User: The target is a homing endonuclease LAGLIDADG domain-containing protein from a Gemmatimonadota bacterium.

Target sequence: MPRRAPDRLAAAEATLRTCFAMSGYIRRRSATRLTTDGSTRYHKGDEVRLVVRTRAELARIRQLLALFGLRPGQPFRQVNRLVQPVYGREAVGWFKEAA

Starting minibinder sequence: NYKEEFLKIKKFNDFLDLAEEVNGKMSQKDVLKYIIIFFKKYKKKVKLEDYYDILKMLREYKYSKKIIKEFYLFARKQRGEKYFSEDVLETFLQ

All structures and effects on binding discussed here are computed rather than measured.

What happens when the binder takes F15L, E21N, K43P and T91S together?

Expert: This variant ranks far higher than the start and becomes the reference. Binder positions 15 and 43 have no steady target contact before or after. In helix 2, N21 still lies against target R41 but loses the glutamate's salt bridge. In helix 6, S91 keeps the threonine's contacts with target F76 and R77, including a hydrogen bond to the R77 backbone. Binder V88 gains contact with target Q78, while binder Y83 leaves target V79. No single swap can take the credit.

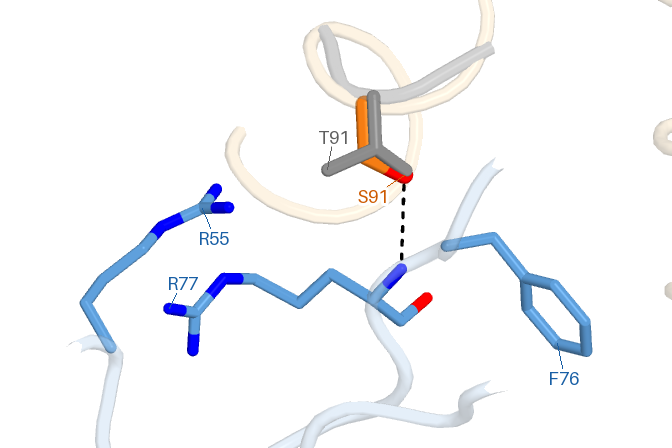
T91S beside target R55, F76 and R77, with the old side chain gray, the new one orange and target residues blue. These views use one predicted model apiece and draw its polar contacts as dashes; the text follows the consensus of the predictions, so the two can differ.

User: What about K82R?

Expert: It is predicted to bind far worse, and the variant cannot be placed reliably on the target. The loop lysine only grazes target V79 and arginine keeps its charge, so the contacts do not explain the drop.

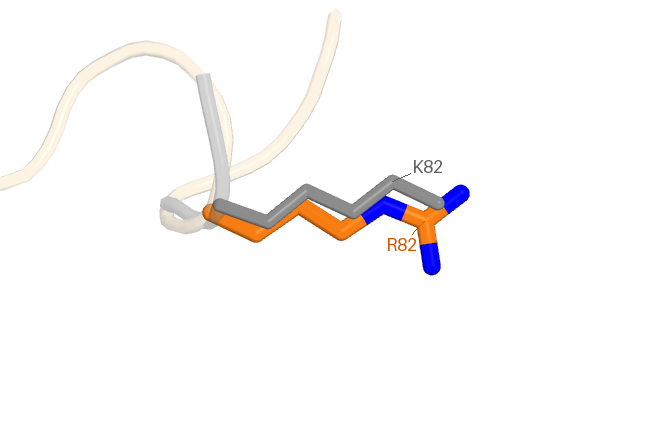
K82R laid onto the reference's pose, with no target residue close enough to draw.

User: And S85Y, in the same loop?

Expert: That swap is predicted to be deleterious. Serine hardly reaches target V79, whereas tyrosine rests against it and hydrogen-bonds to the backbone of target Q78 and N80. Other contacts form too, but binder V88 loses target Q78. The ring may make its contacts at the cost of the neighboring fit.

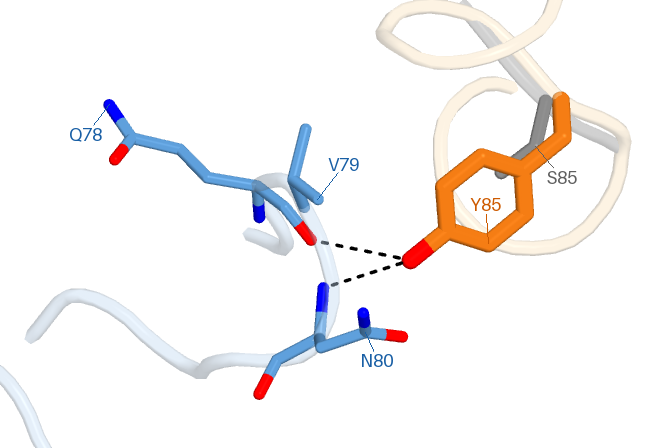
S85Y with target Q78, V79 and N80.

User: How does N13Q fare?

Expert: It ranks far lower. Both amides, in helix 2, hydrogen-bond to the backbone of target R28 and lie against target R29. The contacts give no clear reason, though the longer, more flexible glutamine may fit this loop less comfortably.

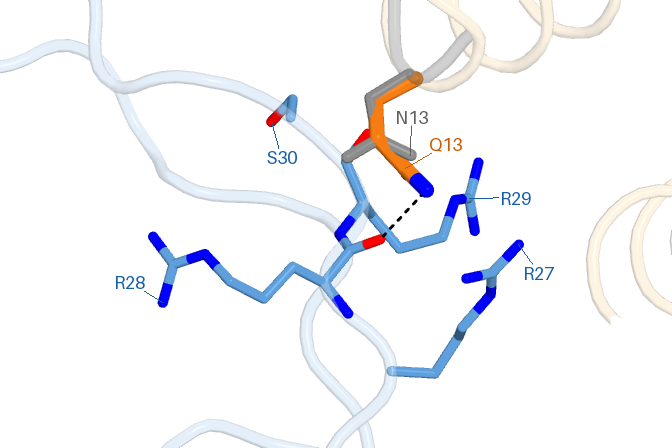
N13Q with target R27, R28, R29 and S30.

User: What does E60D do?

Expert: It is expected to enhance affinity, and this variant becomes the reference. Shortening the helix 4 acid removes its salt bridge with target K44, leaving a faint contact with target Y87. Binder E20 also loses K44, and binder D50 loses target R27, while binder N13 gains a hydrogen bond to R27. The gain is hard to read from these contacts, but the K44 bridges appear dispensable.

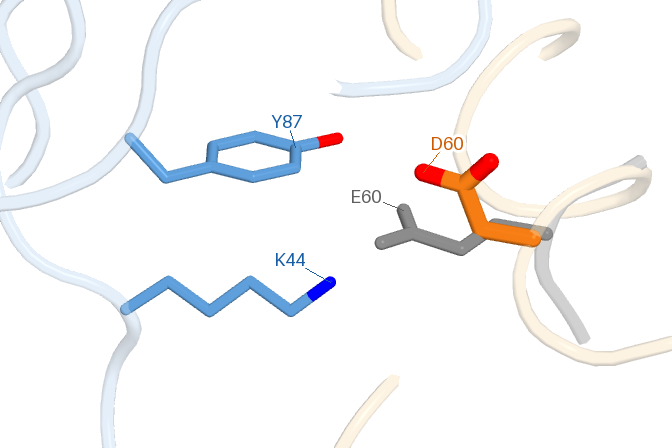
E60D with target K44 and Y87.

User: Suppose E5K, L16Y, E20D and R59Q go in together.

Expert: They are predicted to diminish binding sharply, leaving no dependable binding mode. In the reference, binder E5 has no steady target contact, L16 lies against target R29, and E20 forms a salt bridge with it. Binder R59 hydrogen-bonds to the backbone of target Q74 and P75. Either patch could be disturbed, and the swaps cannot be judged separately.

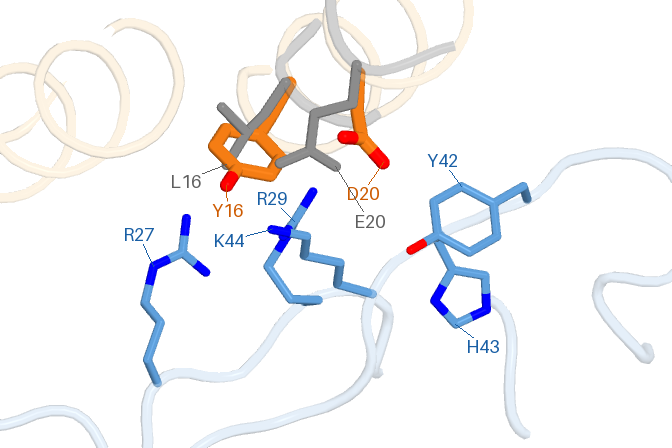
E20D and L16Y laid onto the reference's pose, with target R27, R29, Y42, H43 and K44.

User: What about F12Q, N13D, L16D and Y83M?

Expert: The combination ranks far lower. Binder D13 and D16 both form salt bridges with target R27, but give up the contacts that asparagine and leucine make with target R29. Position 12 still skims target R27, and M83, like the reference's tyrosine, touches target V79. Binder E49 and D87 lose target Q78 and R77, respectively. Making the hydrophobic F12 and L16 polar may weaken the helix's packing, though no swap is isolated here.

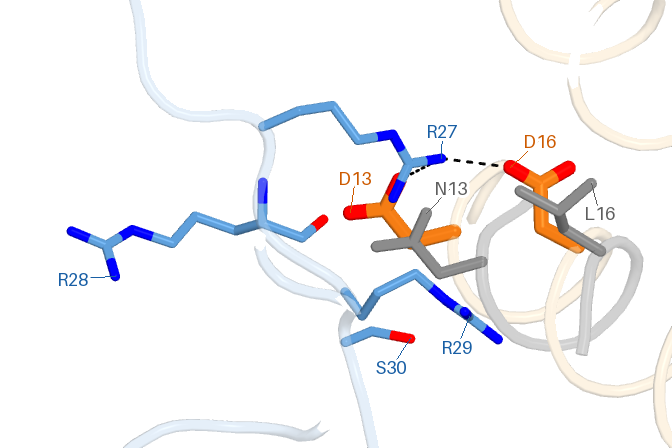
N13D and L16D with target R27, R28, R29 and S30.

User: How does F92I compare with the reference?

Expert: It is predicted to bind much worse. In helix 6, phenylalanine sits against target F76, which isoleucine scarcely reaches. Binder D14 and D17 gain hydrogen bonds to target S30, while binder E49 loses its bond to target Q78. A smaller, branched side chain probably cannot replace the contact between aromatic rings.

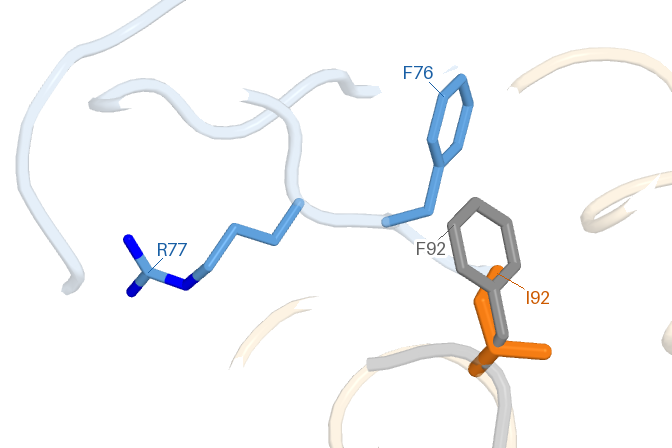
F92I with target F76 and R77.

User: And Y52H?

Expert: A large reduction in affinity is expected. Histidine keeps this helix 4 position against target Q78 and adds a hydrogen bond to it, but binder E49 loses its own bond to Q78. Binder D60 also gains a salt bridge with target K44. The broader tyrosine ring may support this patch better than the new polar contacts do.

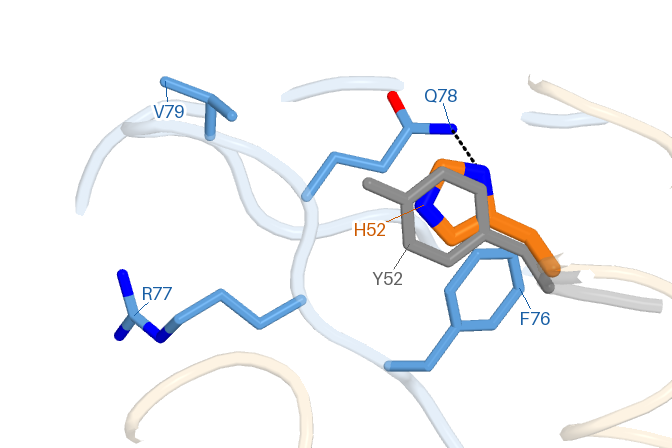
Y52H with target F76, R77, Q78 and V79.

User: What does N13D do alone?

Expert: It is predicted to boost binding, so this variant becomes the reference. Asparagine hydrogen-bonds to target R27 and the backbone of R28 and R29. Aspartate instead forms a salt bridge with R27 and bonds to the side chain and backbone of target S30. Binder K11 now bonds to the S30 backbone and binder D14 to target T32, although binder D17 loses its bridge to target R29. A short acid seems well suited to this arginine-rich stretch, which suggests that the earlier group containing N13D suffers from its other swaps or their combination.

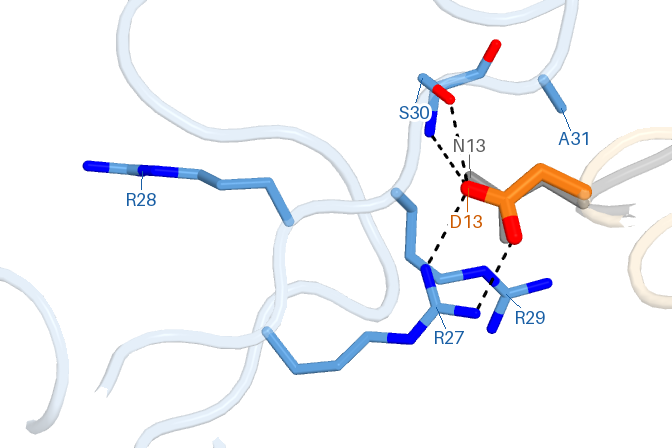
N13D with target R27, R28, R29, S30 and A31.

User: How about F12M, E49Q, K56A and S91T?

Expert: Together they are predicted to be strongly deleterious, and the complex becomes uncertain. In the reference, binder F12 brushes target R27, E49 bonds to target Q78, and S91 to the backbone of target R77. Binder K56 forms a salt bridge with target E47, bonds to Y87 and lies against F76 and P85, despite the like charge of target R49 nearby. Alanine could do little of this, making it a plausible but unproven cause.

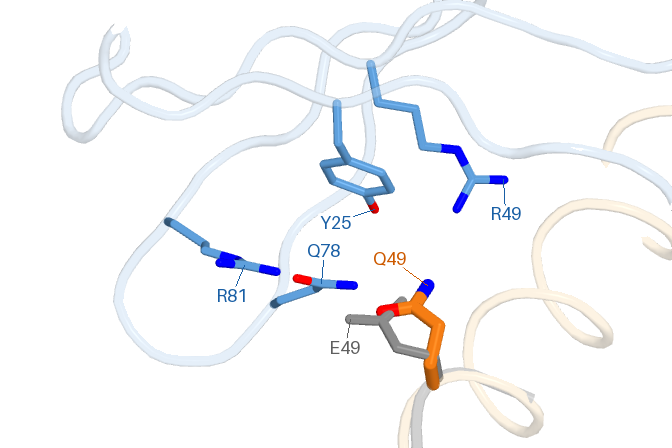
E49Q laid onto the reference's pose, with target Y25, R49, Q78 and R81.

User: What if N21E restores the starting residue?

Expert: The variant ranks far lower. Asparagine has only a glancing contact with target R33, while glutamate recovers the salt bridge to target R41. Binder D17 and D53 gain contacts with target R29 and R27, but binder K11 and D14 lose their hydrogen bonds to target S30 and T32. Reaching R41 may pull helix 2 out of a better position.

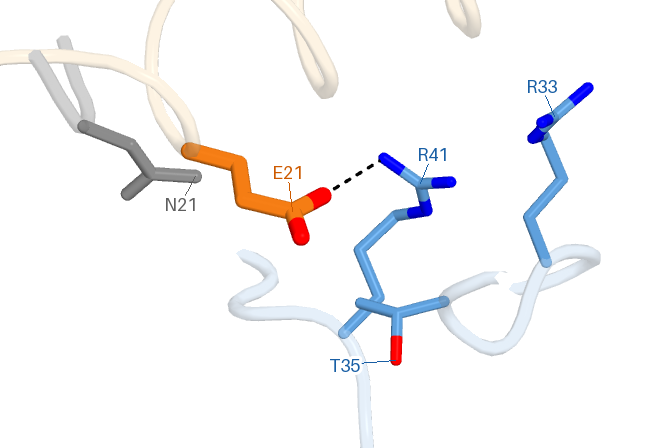
N21E with target R33, T35 and R41.

User: What comes of N1G, N23Q, D60E and D87E?

Expert: This set is predicted to bind worse. Binder positions 1 and 23 have no steady target contact either way. E60 regains the bridge to target K44, while E87 has less contact with target R77 than aspartate does. Binder D17 trades its bridge to target R33 for contact with H43, and binder V88 loses target Q78. The result agrees with the earlier preference for D60, although the other swaps may contribute.

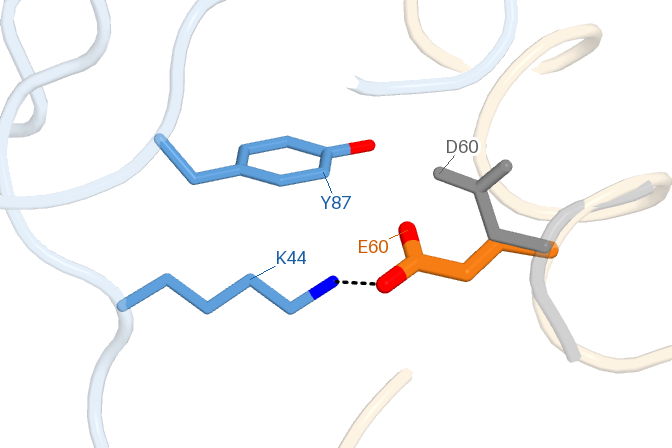
D60E with target K44 and Y87.

User: And D14E?

Expert: It is expected to reduce affinity greatly. Aspartate nestles against target A31 and T32, bonding to the side chain and backbone of T32, whereas glutamate makes no lasting target contact. Binder K11 and D17 also lose target S30 and A31, respectively, despite some gains at nearby arginines. With the charge unchanged, length is the likely problem.

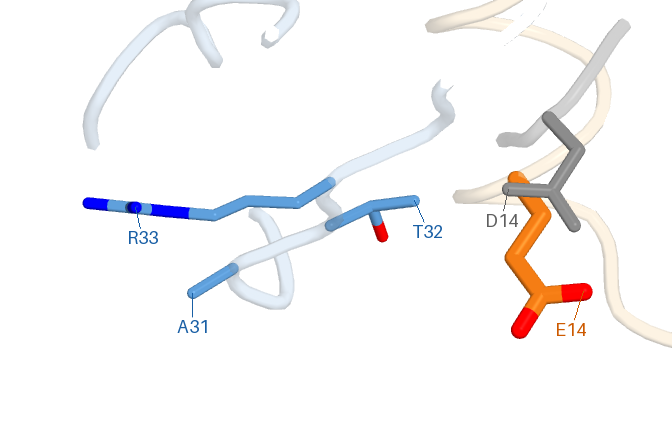
D14E with target A31, T32 and R33.

User: What is the effect of D87A?

Expert: It is predicted to be neutral, and the reference stays. Alanine gives up most of the aspartate's contact with target R77, and binder V88 loses target Q78. Neither contact seems to matter much here.

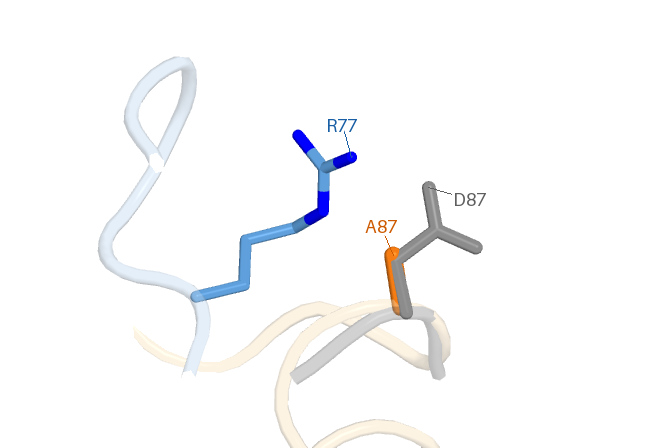
D87A with target R77.

User: How does F92I fare now that the reference carries D13?

Expert: Again it ranks far lower. Isoleucine all but loses target F76. Binder D17 regains target R29, but hydrogen bonds from binder K11, D13 and D14 to target S30 and T32 disappear. The weakened F76 contact is common to both backgrounds, which supports a role for the ring.

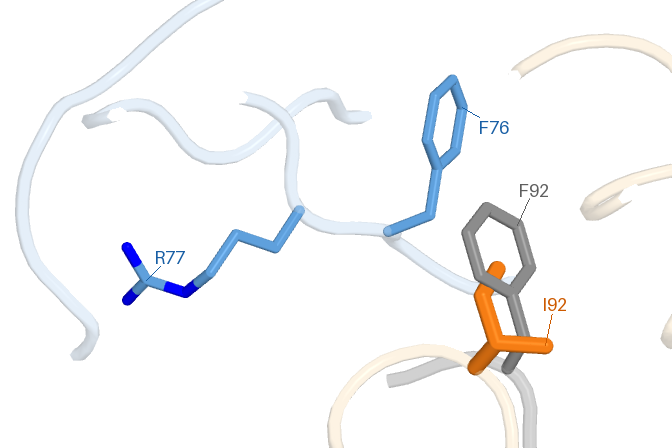
F92I with target F76 and R77.

User: What about F12V, K56Y, Y83M and F92L?

Expert: These are predicted to diminish binding severely, with no trustworthy placement on the target. In the reference, binder F12 grazes target R27, Y83 touches target V79, and both K56 and F92 meet target F76. Tyrosine cannot keep K56's salt bridge to target E47, and leucine lacks F92's ring. Either loss could matter, but neither is isolated.

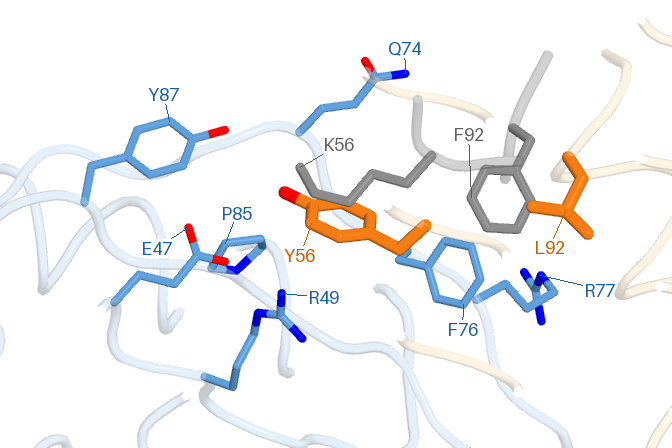
K56Y and F92L with target E47, R49, Q74, F76, R77, P85 and Y87.

User: And S91Q?

Expert: It is predicted to bind far worse, with no well-defined complex. Serine fits against target F76 and R77 and bonds to the R77 backbone, as threonine does in the starting design. Glutamine is probably too long for such a close approach.

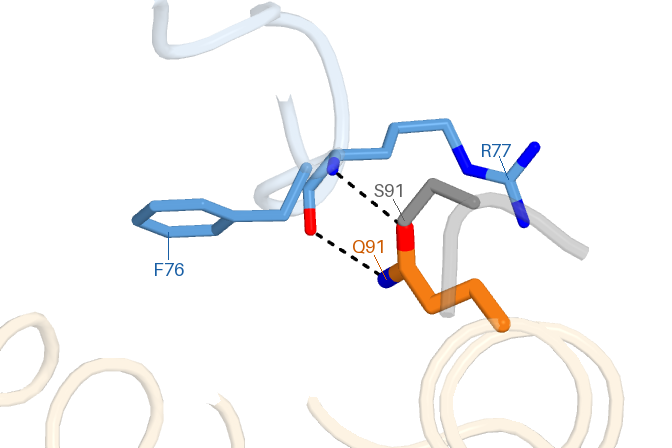
S91Q with target F76 and R77.

User: What does D17E do?

Expert: It ranks about the same, so the reference is unchanged. Both acids touch target A31 and form a salt bridge with target R33, though glutamate lies less closely against that arginine. The flexible target side chain may accommodate either length.

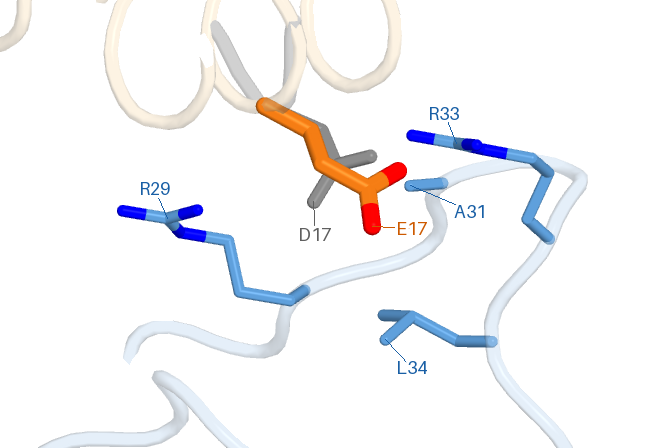
D17E with target R29, A31, R33 and L34.

User: Which design is best overall, and what does this target want from a binder?

Expert: The best is the variant from the lone N13D swap, which carries N13D, F15L, E21N, K43P, E60D and T91S. It ranks far higher than the start, and its predicted interface is confident.

Final sequence: NYKEEFLKIKKFDDLLDLAENVNGKMSQKDVLKYIIIFFKKYPKKVKLEDYYDILKMLRDYKYSKKIIKEFYLFARKQRGEKYFSEDVLESFLQ

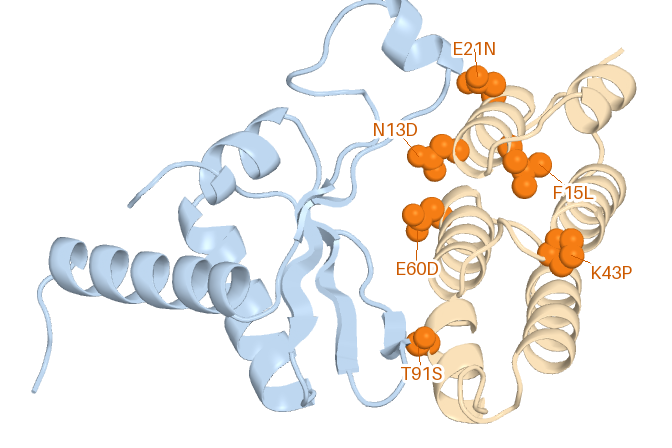
The whole final complex, with the target pale blue, the binder pale orange and side chains that differ from the start as orange spheres.

Along target R27 to R33, the predictions favor acids on binder helix 2. Short aspartates suit position 13, facing target R27 and S30, and position 14, facing target T32. Position 17 accepts either acid opposite target R33, and position 21 does better with asparagine than glutamate. Binder L16 and E20 meet target R29, but are changed only in groups.

Along target F76 to Q78, the predictions favor phenylalanine at binder position 92, tyrosine at 52 and a small hydroxyl side chain at 91. On helix 4, aspartate is preferred at 60. Binder D53 bridges target R27 and R49, K56 pairs with target E47, and R59 bonds to the backbone of target Q74 and P75, though their individual contributions are untested. Binder position 87 tolerates alanine.

The predictions argue against lengthening binder positions 13, 14 and 91, shrinking the rings at 52 and 92, and introducing R82 or Y85 in the loop. They also discourage adding salt bridges for their own sake, since designs that reach for target R41 or K44 tend to rank lower.